# Reading nanobody mutations against galectin

The target is galectin from Moschus: MDSLPNPYQQSVSLTVGYMVKIKANIQCPCGKNPEFVVDFCTGIEKGCNIAFHFRVYTNNVVVMNSFQEGGWQEEKKVFSVPFMPGQPFELRFLVLENEYQVFVDNKPTYLFAHRLPSQSVKMLEVRGDIVLTSVDTL

The starting nanobody, numbered sequentially along its chain: QVQLVESGGGLVQAGGSLRLSCAASGFTDPILFMAWYRQAPGKEREWVAAIIVELNSKKYADSVKGRFTISRDNAKNTVYLQMNSLKPEDTAVYYCYVISDDQYWGQGTQVTVSA

The predicted pose of the binder on its target:
Amino acid sequence: MDSLPNPYQQSVSLTVGYMVKIKANIQCPCGKNPEFVVDFCTGIEKGCNIAFHFRVYTNNVVVMNSFQEGGWQEEKKVFSVPFMPGQPFELRFLVLENEYQVFVDNKPTYLFAHRLPSQSVKMLEVRGDIVLTSVDTL
Amino acid sequence: QVQLVESGGGLVQAGGSLRLSCAASGFTDPILFMAWYRQAPGKEREWVAAIIVELNSKKYADSVKGRFTISRDNAKNTVYLQMNSLKPEDTAVYYCYVISDDQYWGQGTQVTVSA
Repeated sequence: MDSLPNPYQQSVSLTVGYMVKIKANIQCPCGKNPEFVVDFCTGIEKGCNIAFHFRVYTNNVVVMNSFQEGGWQEEKKVFSVPFMPGQPFELRFLVLENEYQVFVDNKPTYLFAHRLPSQSVKMLEVRGDIVLTSVDTL
Repeated sequence: QVQLVESGGGLVQAGGSLRLSCAASGFTDPILFMAWYRQAPGKEREWVAAIIVELNSKKYADSVKGRFTISRDNAKNTVYLQMNSLKPEDTAVYYCYVISDDQYWGQGTQVTVSA
């Protein structure tokens, strides 16, 4: 069985209760800490808005933000980073009315309030220093 | 095999109360999220209330805040929706929704609120 493409892209349509479930392994590139990104984008074109940018710097920080009108907005940083290099993980994004709830290995771990309407999201993108084994929408 | 069984719907006059129950059985994976949705005739299904199970975090749609209360019986994997001060606008089929390994929907229970 082959791993999924990286970057991975999938069309999505978010409603309250919609969940994206991602299974992956963090790869440990020589000479750096692994990083990966999950983006909820309003389109497929370069420079489109990003409703929810979820960036993991392993052993460091998770940065959450939005990209609007050609620029990054206020960062939300969380220094609890339960992603271990070389370990498989399950990452879930649950869409709620006022925020995204993020689960790491079935534990509710991060929150990100909607800045753009969730209905404007058209595309999921997953990329970075991971081997992506599945992406399921529930 | 997973089952969600709703009960407690019925006909009630405006200002009245109903309590909905959803009994969840057959789950082998942890239940992460339990919720109630509703669908009025000719309308799209809409979210009403939810619990994020591990946090016991309860959330409500603005249209029901202060009137509806979601709760859970951990011992029986049963979620409840206490609906007070009911309005004709609350008339709908109410569905139980659970996320565990996958998403699961109940069959729905009818709530009708007469003026």

All structures and binding effects described here come from computation, with no laboratory measurement.

## F33L and D102S

What happens when the nanobody takes F33L in CDR1 and D102S in CDR3? The pair is predicted to diminish binding sharply, so the starting design remains the baseline, the best design so far.

Originally, F33 rests against galectin's L94 and L96, while D102 only grazes its L138. The variant cannot be placed reliably on the target. Losing a broad aromatic ring over two leucines is a plausible cause, though the mutations are not separated.

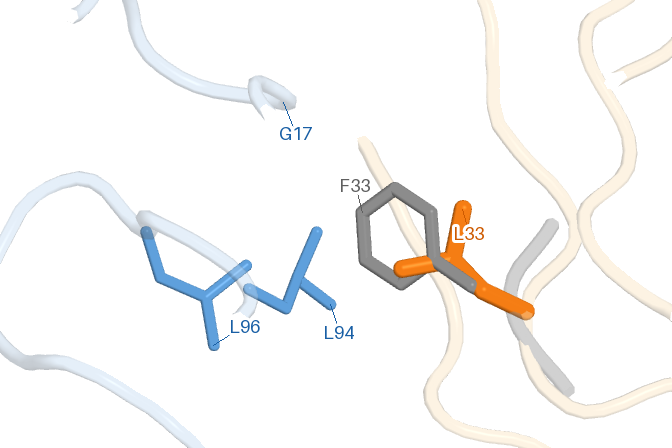
F33L near galectin's G17, L94 and L96, with the old side chain gray, the new one orange and target residues blue. Each close-up shows one of several predicted models, with close polar atoms joined by dashes; the text goes by what most predictions agree on, which may be fewer bonds.

## F33A, Y97H and S100E

How does the nanobody fare with F33A, Y97H and S100E? This variant is predicted to destabilize the complex greatly and is set aside.

In the baseline, Y97 hydrogen-bonds to the backbone of target G17, and the backbone of S100 bonds to target R92. The new arrangement is uncertain. Alanine removes the ring that F33 lays on galectin's leucines, which may matter, but the smaller histidine and charged glutamate could also contribute.

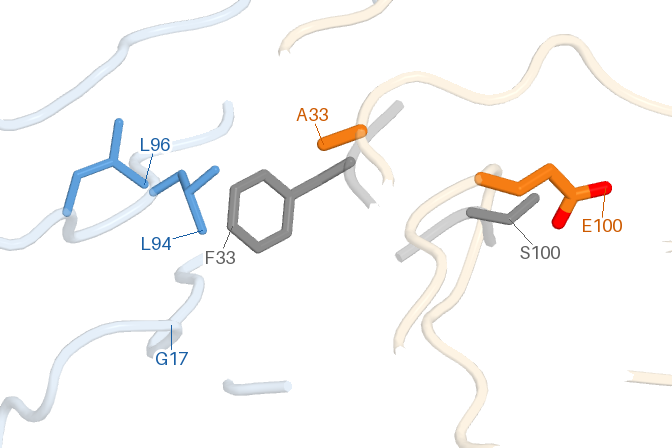
F33A and S100E, shown with target G17, L94 and L96.

## L32T, E54D and D101Q

What follows from combining L32T, E54D and D101Q? Together they are predicted to diminish binding severely, and the baseline stays.

The nanobody's L32 nestles among galectin's R92, F103 and N106. E54 lies against target P108, and D101 uses its backbone to hydrogen-bond with target K21. No dependable pose emerges for the variant. Threonine and aspartate are shorter than the residues they replace, so lost packing is one possible explanation.

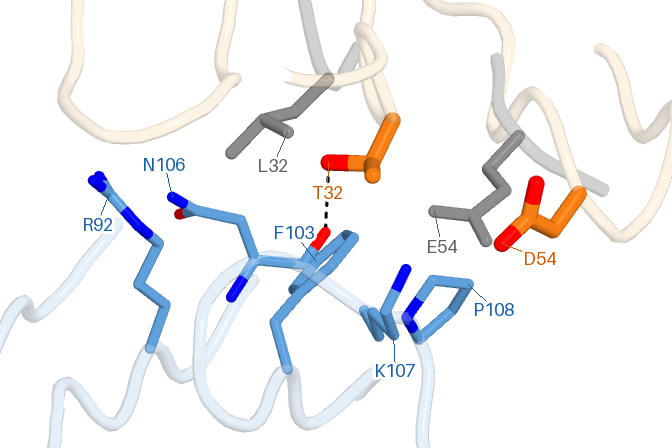
L32T and E54D with galectin's R92, F103, N106, K107 and P108.

## L32Q, F33I and I52L

What do L32Q, F33I and I52L do together? They are predicted to destabilize the complex substantially, so none is kept.

All three positions supply nonpolar packing in the baseline, with I52 of CDR2 meeting target Q101 and F103. The variant makes position 32 polar, removes the ring at 33 and moves the branch at 52. Any of these could spoil the fit, but its placement is too uncertain to say which.

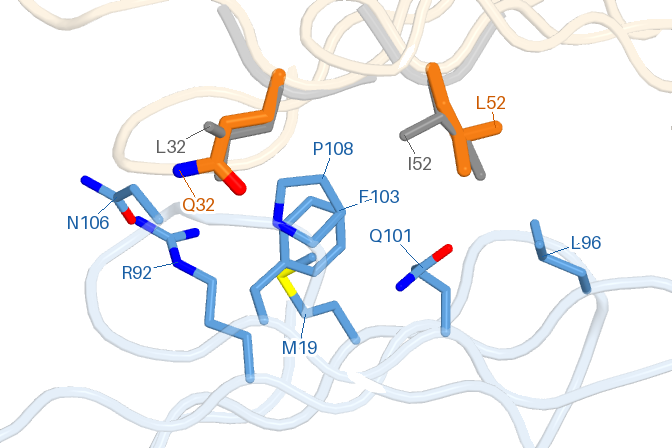
I52L and L32Q, overlaid on the earlier design's pose, with target M19, R92, L96, Q101, F103, N106 and P108.

## L55V and D102E

How do the conservative mutations L55V and D102E compare with the baseline? They are predicted to diminish binding and are dropped.

L55 leans on galectin's P108, whereas D102 hardly reaches the target. Valine shortens the first side chain and glutamate lengthens the second without changing its charge. With no trustworthy structure for the variant, the contacts leave the cause open.

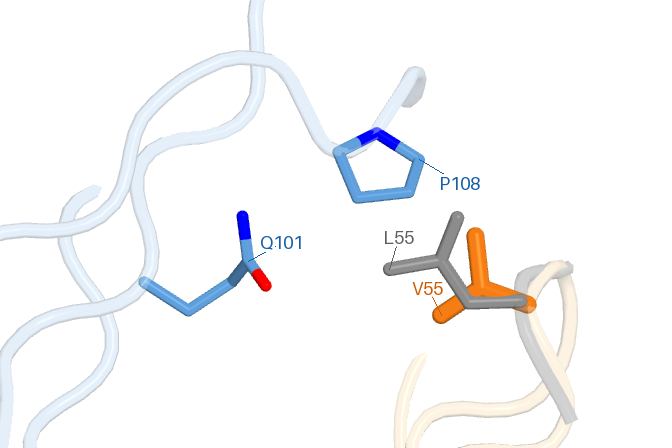
L55V beside target Q101 and P108.

## L55H and S100T

What is the effect of L55H with S100T? The combination is predicted to diminish binding greatly, leaving the baseline in place.

Histidine puts a polar ring where leucine meets target P108. Threonine adds a branch beside the nanobody backbone that bonds to target R92. Either might disturb the local fit, although the variant's own contacts cannot be established.

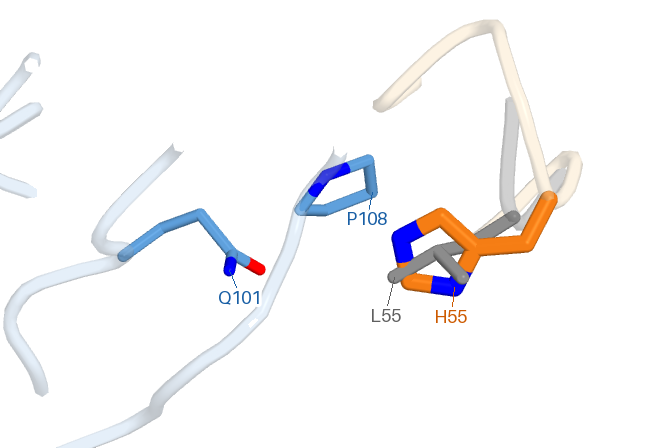
L55H with galectin's Q101 and P108.

## I52D and I99V

What if two isoleucines change, through I52D and I99V? These mutations are predicted to destabilize the complex severely and are not carried forward.

I52 sits against galectin's Q101 and F103, and I99 against its M19. Aspartate would bring a charge next to an aromatic ring, where shedding water is costly, while valine offers the methionine less surface. Both explanations are inferences, since the variant has no well-defined binding position.

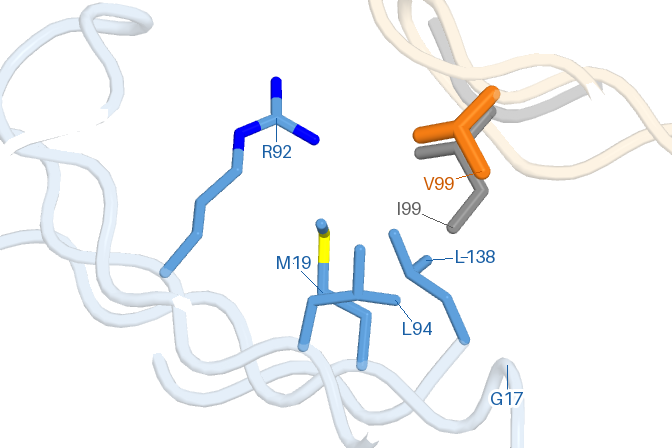
I99V, superimposed on the earlier design's pose, with target G17, M19, R92, L94 and L138.

## F33Y, E54Q and Y97S

Where do F33Y, E54Q and Y97S take the design? They are predicted to boost binding greatly, and all three enter the new baseline.

Y33 keeps an aromatic ring on galectin's L94, and its other partner shifts from L96 to G17. Q54 still lies against target P108 and adds a hydrogen bond to the backbone of target N106. Glutamine's amide can donate such a bond, which a charged glutamate cannot.

S97 gives up the tyrosine's bond to target G17 and makes no lasting contact, so that bond appears dispensable in this setting. The new bond at 54 and the altered packing at 33 are plausible contributors, but no single mutation can be credited.

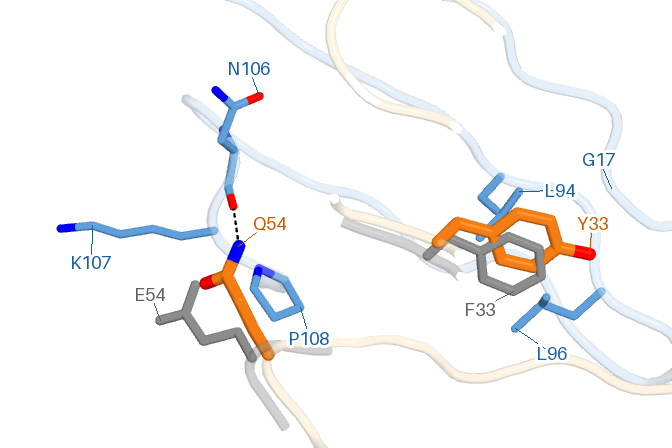
F33Y and E54Q among galectin's G17, L94, L96, N106, K107 and P108.

## L32I and L55V

How does this baseline respond to L32I and L55V? Predicted binding is essentially unchanged, and the baseline keeps both leucines.

I32 retains the contacts with target R92, F103 and N106, and V55 still reaches target P108. Elsewhere, the nanobody's I52, Q54 and K59 pick up galectin's P108, K107 and L96, respectively, while its Y33, W47 and I52 lose galectin's G17, E97 and L96. These shifts may roughly cancel, suggesting some tolerance for branched, nonpolar replacements.

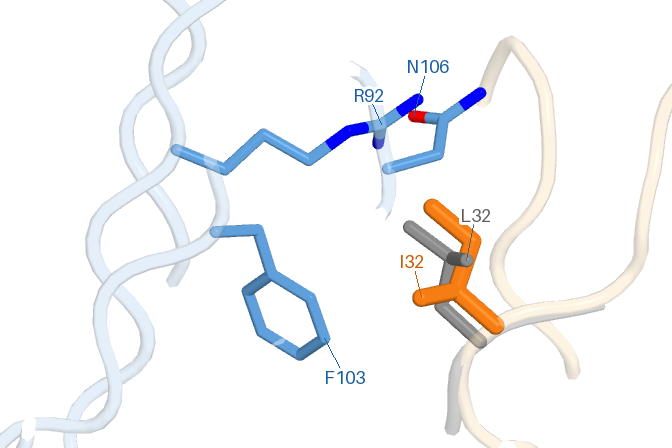
L32I next to target R92, F103 and N106.

## Y33L and I99A

What comes of pairing Y33L with I99A? The variant is predicted to diminish binding sharply and is discarded.

L33 still touches galectin's L94 but loses its G17, and A99 scarcely reaches target M19, which isoleucine covers. The nanobody's W47 and I52 also lose target E97 and L96, respectively, though its K59 gains contact with that leucine. The smaller side chains probably leave the nonpolar surface poorly filled.

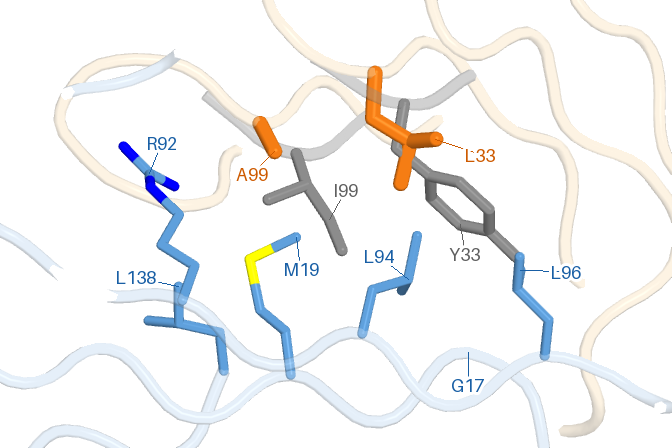
Y33L and I99A with galectin's G17, M19, R92, L94, L96 and L138.

## I99Y and D102V

How do I99Y and D102V in CDR3 affect the complex? They are predicted to destabilize it greatly, so the baseline holds.

Tyrosine is much larger than the isoleucine resting on target M19, and valine removes a charge from a position that only brushes target L138. Crowding at 99 is a reasonable guess, but there is no reliable pose in which to check it.

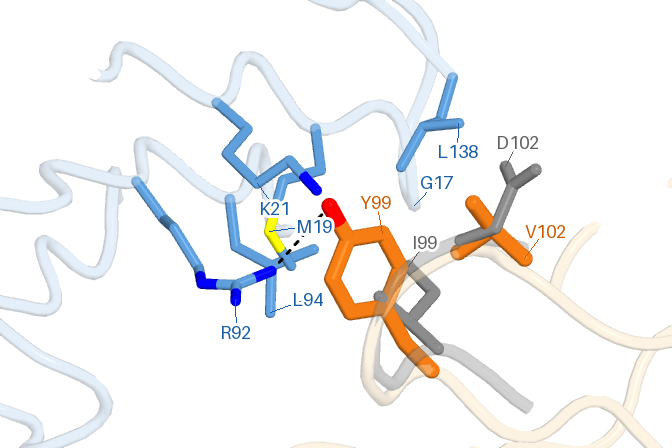
I99Y and D102V alongside target G17, M19, K21, R92, L94 and L138.

## Y33T, S100W and D101M

What results from Y33T, S100W and D101M? This set is predicted to diminish binding severely and is left behind.

Threonine lacks the ring that Y33 spreads over galectin's G17 and L94. S100 and D101 bond to target R92 and K21 through their backbones, so new side chains could in principle preserve those bonds, but bulky ones might reshape the loop. The variant's geometry is unresolved, and either region could be responsible.

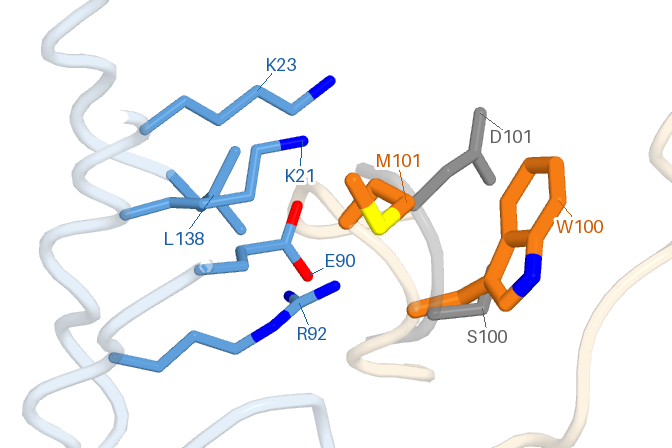
D101M and S100W, placed on the earlier design's pose, with galectin's K21, K23, E90, R92 and L138.

## Q54E, K59S and S100D

What happens when Q54E, K59S and S100D make the nanobody more negative? The mutations are predicted to destabilize the complex, and none is adopted.

E54 stays on target P108 but loses the bond to the backbone of target N106. S59 gives up lysine's salt bridge with target E99, and Y33 loses target G17. D100 preserves the backbone bond to target R92.

Meanwhile, the nanobody's D101 gains salt bridges with galectin's K21 and R92, but also comes near its like-charged E90. The new pairings apparently do not repay the losses.

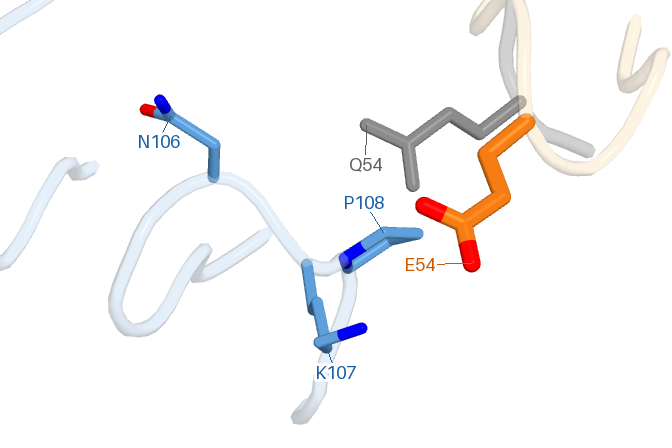
Q54E near target N106, K107 and P108.

## L55I and Q103H

How does the design fare with L55I and Q103H? The pair is predicted to stabilize the complex and becomes part of the baseline.

I55 meets galectin's P108 just as leucine does, and H103 takes over glutamine's contact with target L138. A flat histidine ring may suit that leucine better than a flexible amide. However, the partners are unchanged, and this variant alone cannot show which mutation helps.

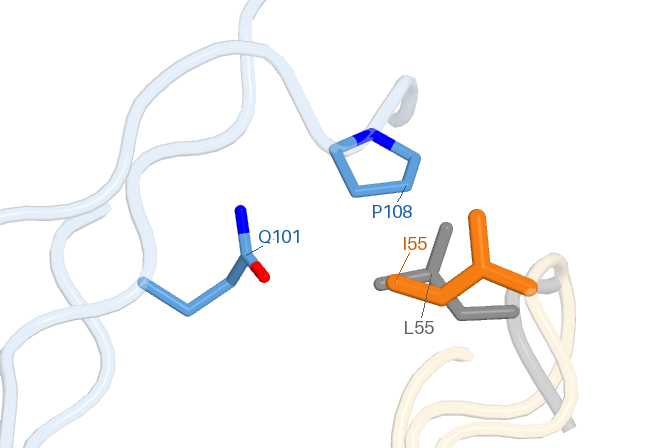
L55I beside galectin's Q101 and P108.

## L32M and D102E

What do L32M and D102E bring? They are predicted to diminish binding sharply, so the baseline is retained.

M32 lies against the same target residues as leucine, R92, F103 and N106, and E102 remains at the fringe of target L138. These contacts do not explain so large a change. Methionine's flexible, unbranched chain might fit less snugly, but D102E also appears in an earlier unfavorable variant.

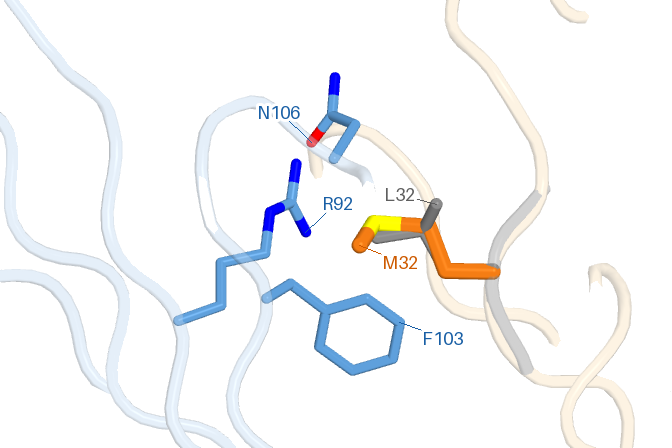
L32M with target R92, F103 and N106.

## S100Y

What does S100Y do on its own? This single mutation is predicted to destabilize the complex greatly, and serine stays.

The backbone hydrogen bond to galectin's R92 survives, and the ring gains no target partner. The effect belongs to this mutation, yet the contacts do not account for it. One inference is that a large side chain suits this part of the CDR3 loop poorly.

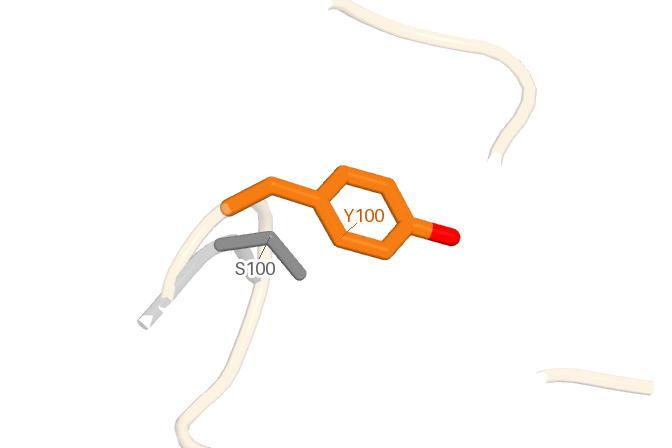
S100Y, with no target residue near enough to be drawn.

## I55L

What happens when I55L restores the original leucine? The reversal is predicted to boost binding, and the variant becomes the baseline.

Both isomers touch target P108, so the difference may lie in shape, with leucine branching farther from the backbone. The comparison also untangles the earlier pairing of L55I with Q103H. This design differs from the baseline preceding that pair only by Q103H, so histidine earns the credit for that predicted gain.

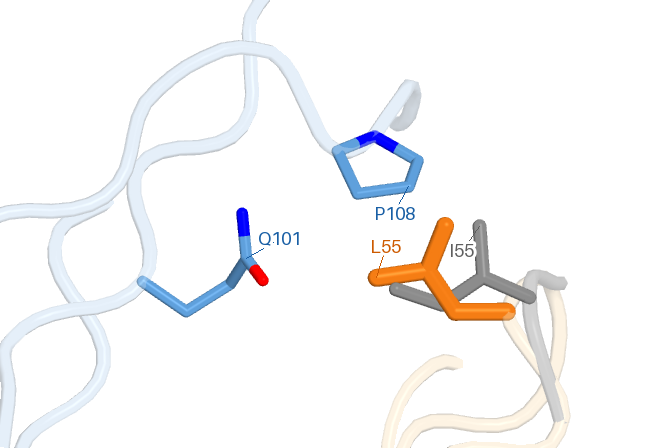
I55L next to galectin's Q101 and P108.

## I99Y and D102Y

What is the outcome of adding two tyrosines, I99Y and D102Y? They are predicted to diminish binding greatly, and the baseline is unchanged.

Before mutation, I99 rests on target M19 and D102 skims target L138; afterward, the nanobody's position is uncertain. Both variants containing I99Y behave this way, which points toward limited room at 99, although each also replaces D102.

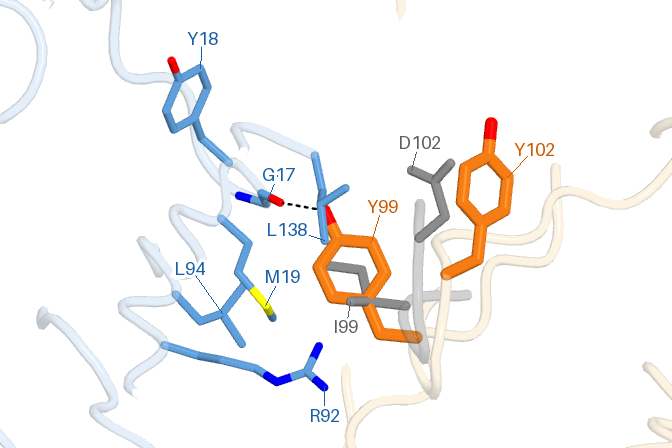
I99Y and D102Y with target G17, Y18, M19, R92, L94 and L138.

## The design with F33Y, E54Q, Y97S and Q103H

The best design overall carries these four mutations, which together are predicted to boost binding greatly over the start: QVQLVESGGGLVQAGGSLRLSCAASGFTDPILYMAWYRQAPGKEREWVAAIIVQLNSKKYADSVKGRFTISRDNAKNTVYLQMNSLKPEDTAVYYCSVISDDHYWGQGTQVTVSA

Its interface is modelled with confidence. Here H103 touches galectin's G17 as well as its L138, and hydrogen-bonds to the G17 backbone, which the nanobody's Y97 engages in the starting design.

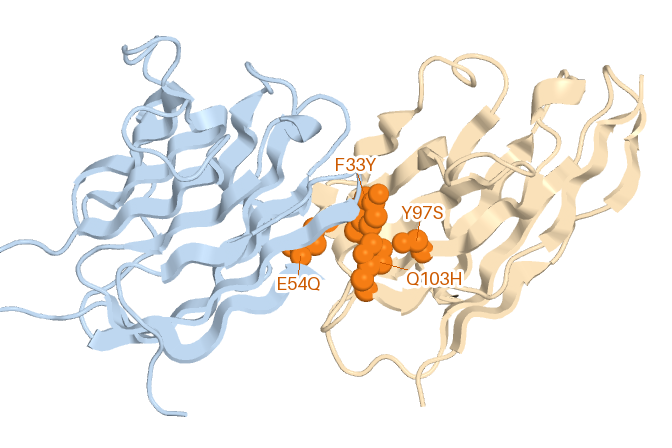
The whole final complex, with galectin pale blue, the nanobody pale orange and side chains that differ from the start as orange spheres.

## What this galectin wants from a binder

The predictions favor well-fitted nonpolar packing across galectin's strands. On the nanobody, that means an aromatic residue at 33, here tyrosine, over target G17 and L94; branched nonpolar residues at 32 and 52 around target F103; leucine at 55 on target P108; and isoleucine at 99 on target M19.

The favored polar partners are glutamine at 54 for the backbone of target N106, lysine at 59 for target E99, and histidine at 103 for the backbone of target G17. The backbones of S100 and D101 hold target R92 and K21. Framework residues Y37 and W47 engage target V16, though neither is varied.

The predictions argue most directly against tyrosine at nanobody position 100 and isoleucine in place of leucine at 55. Combined mutations also suggest avoiding loss of the ring at 33, polar residues at 32 or 52, a change of size at 99, and replacement of S100 or D102, even though the latter scarcely meets the target.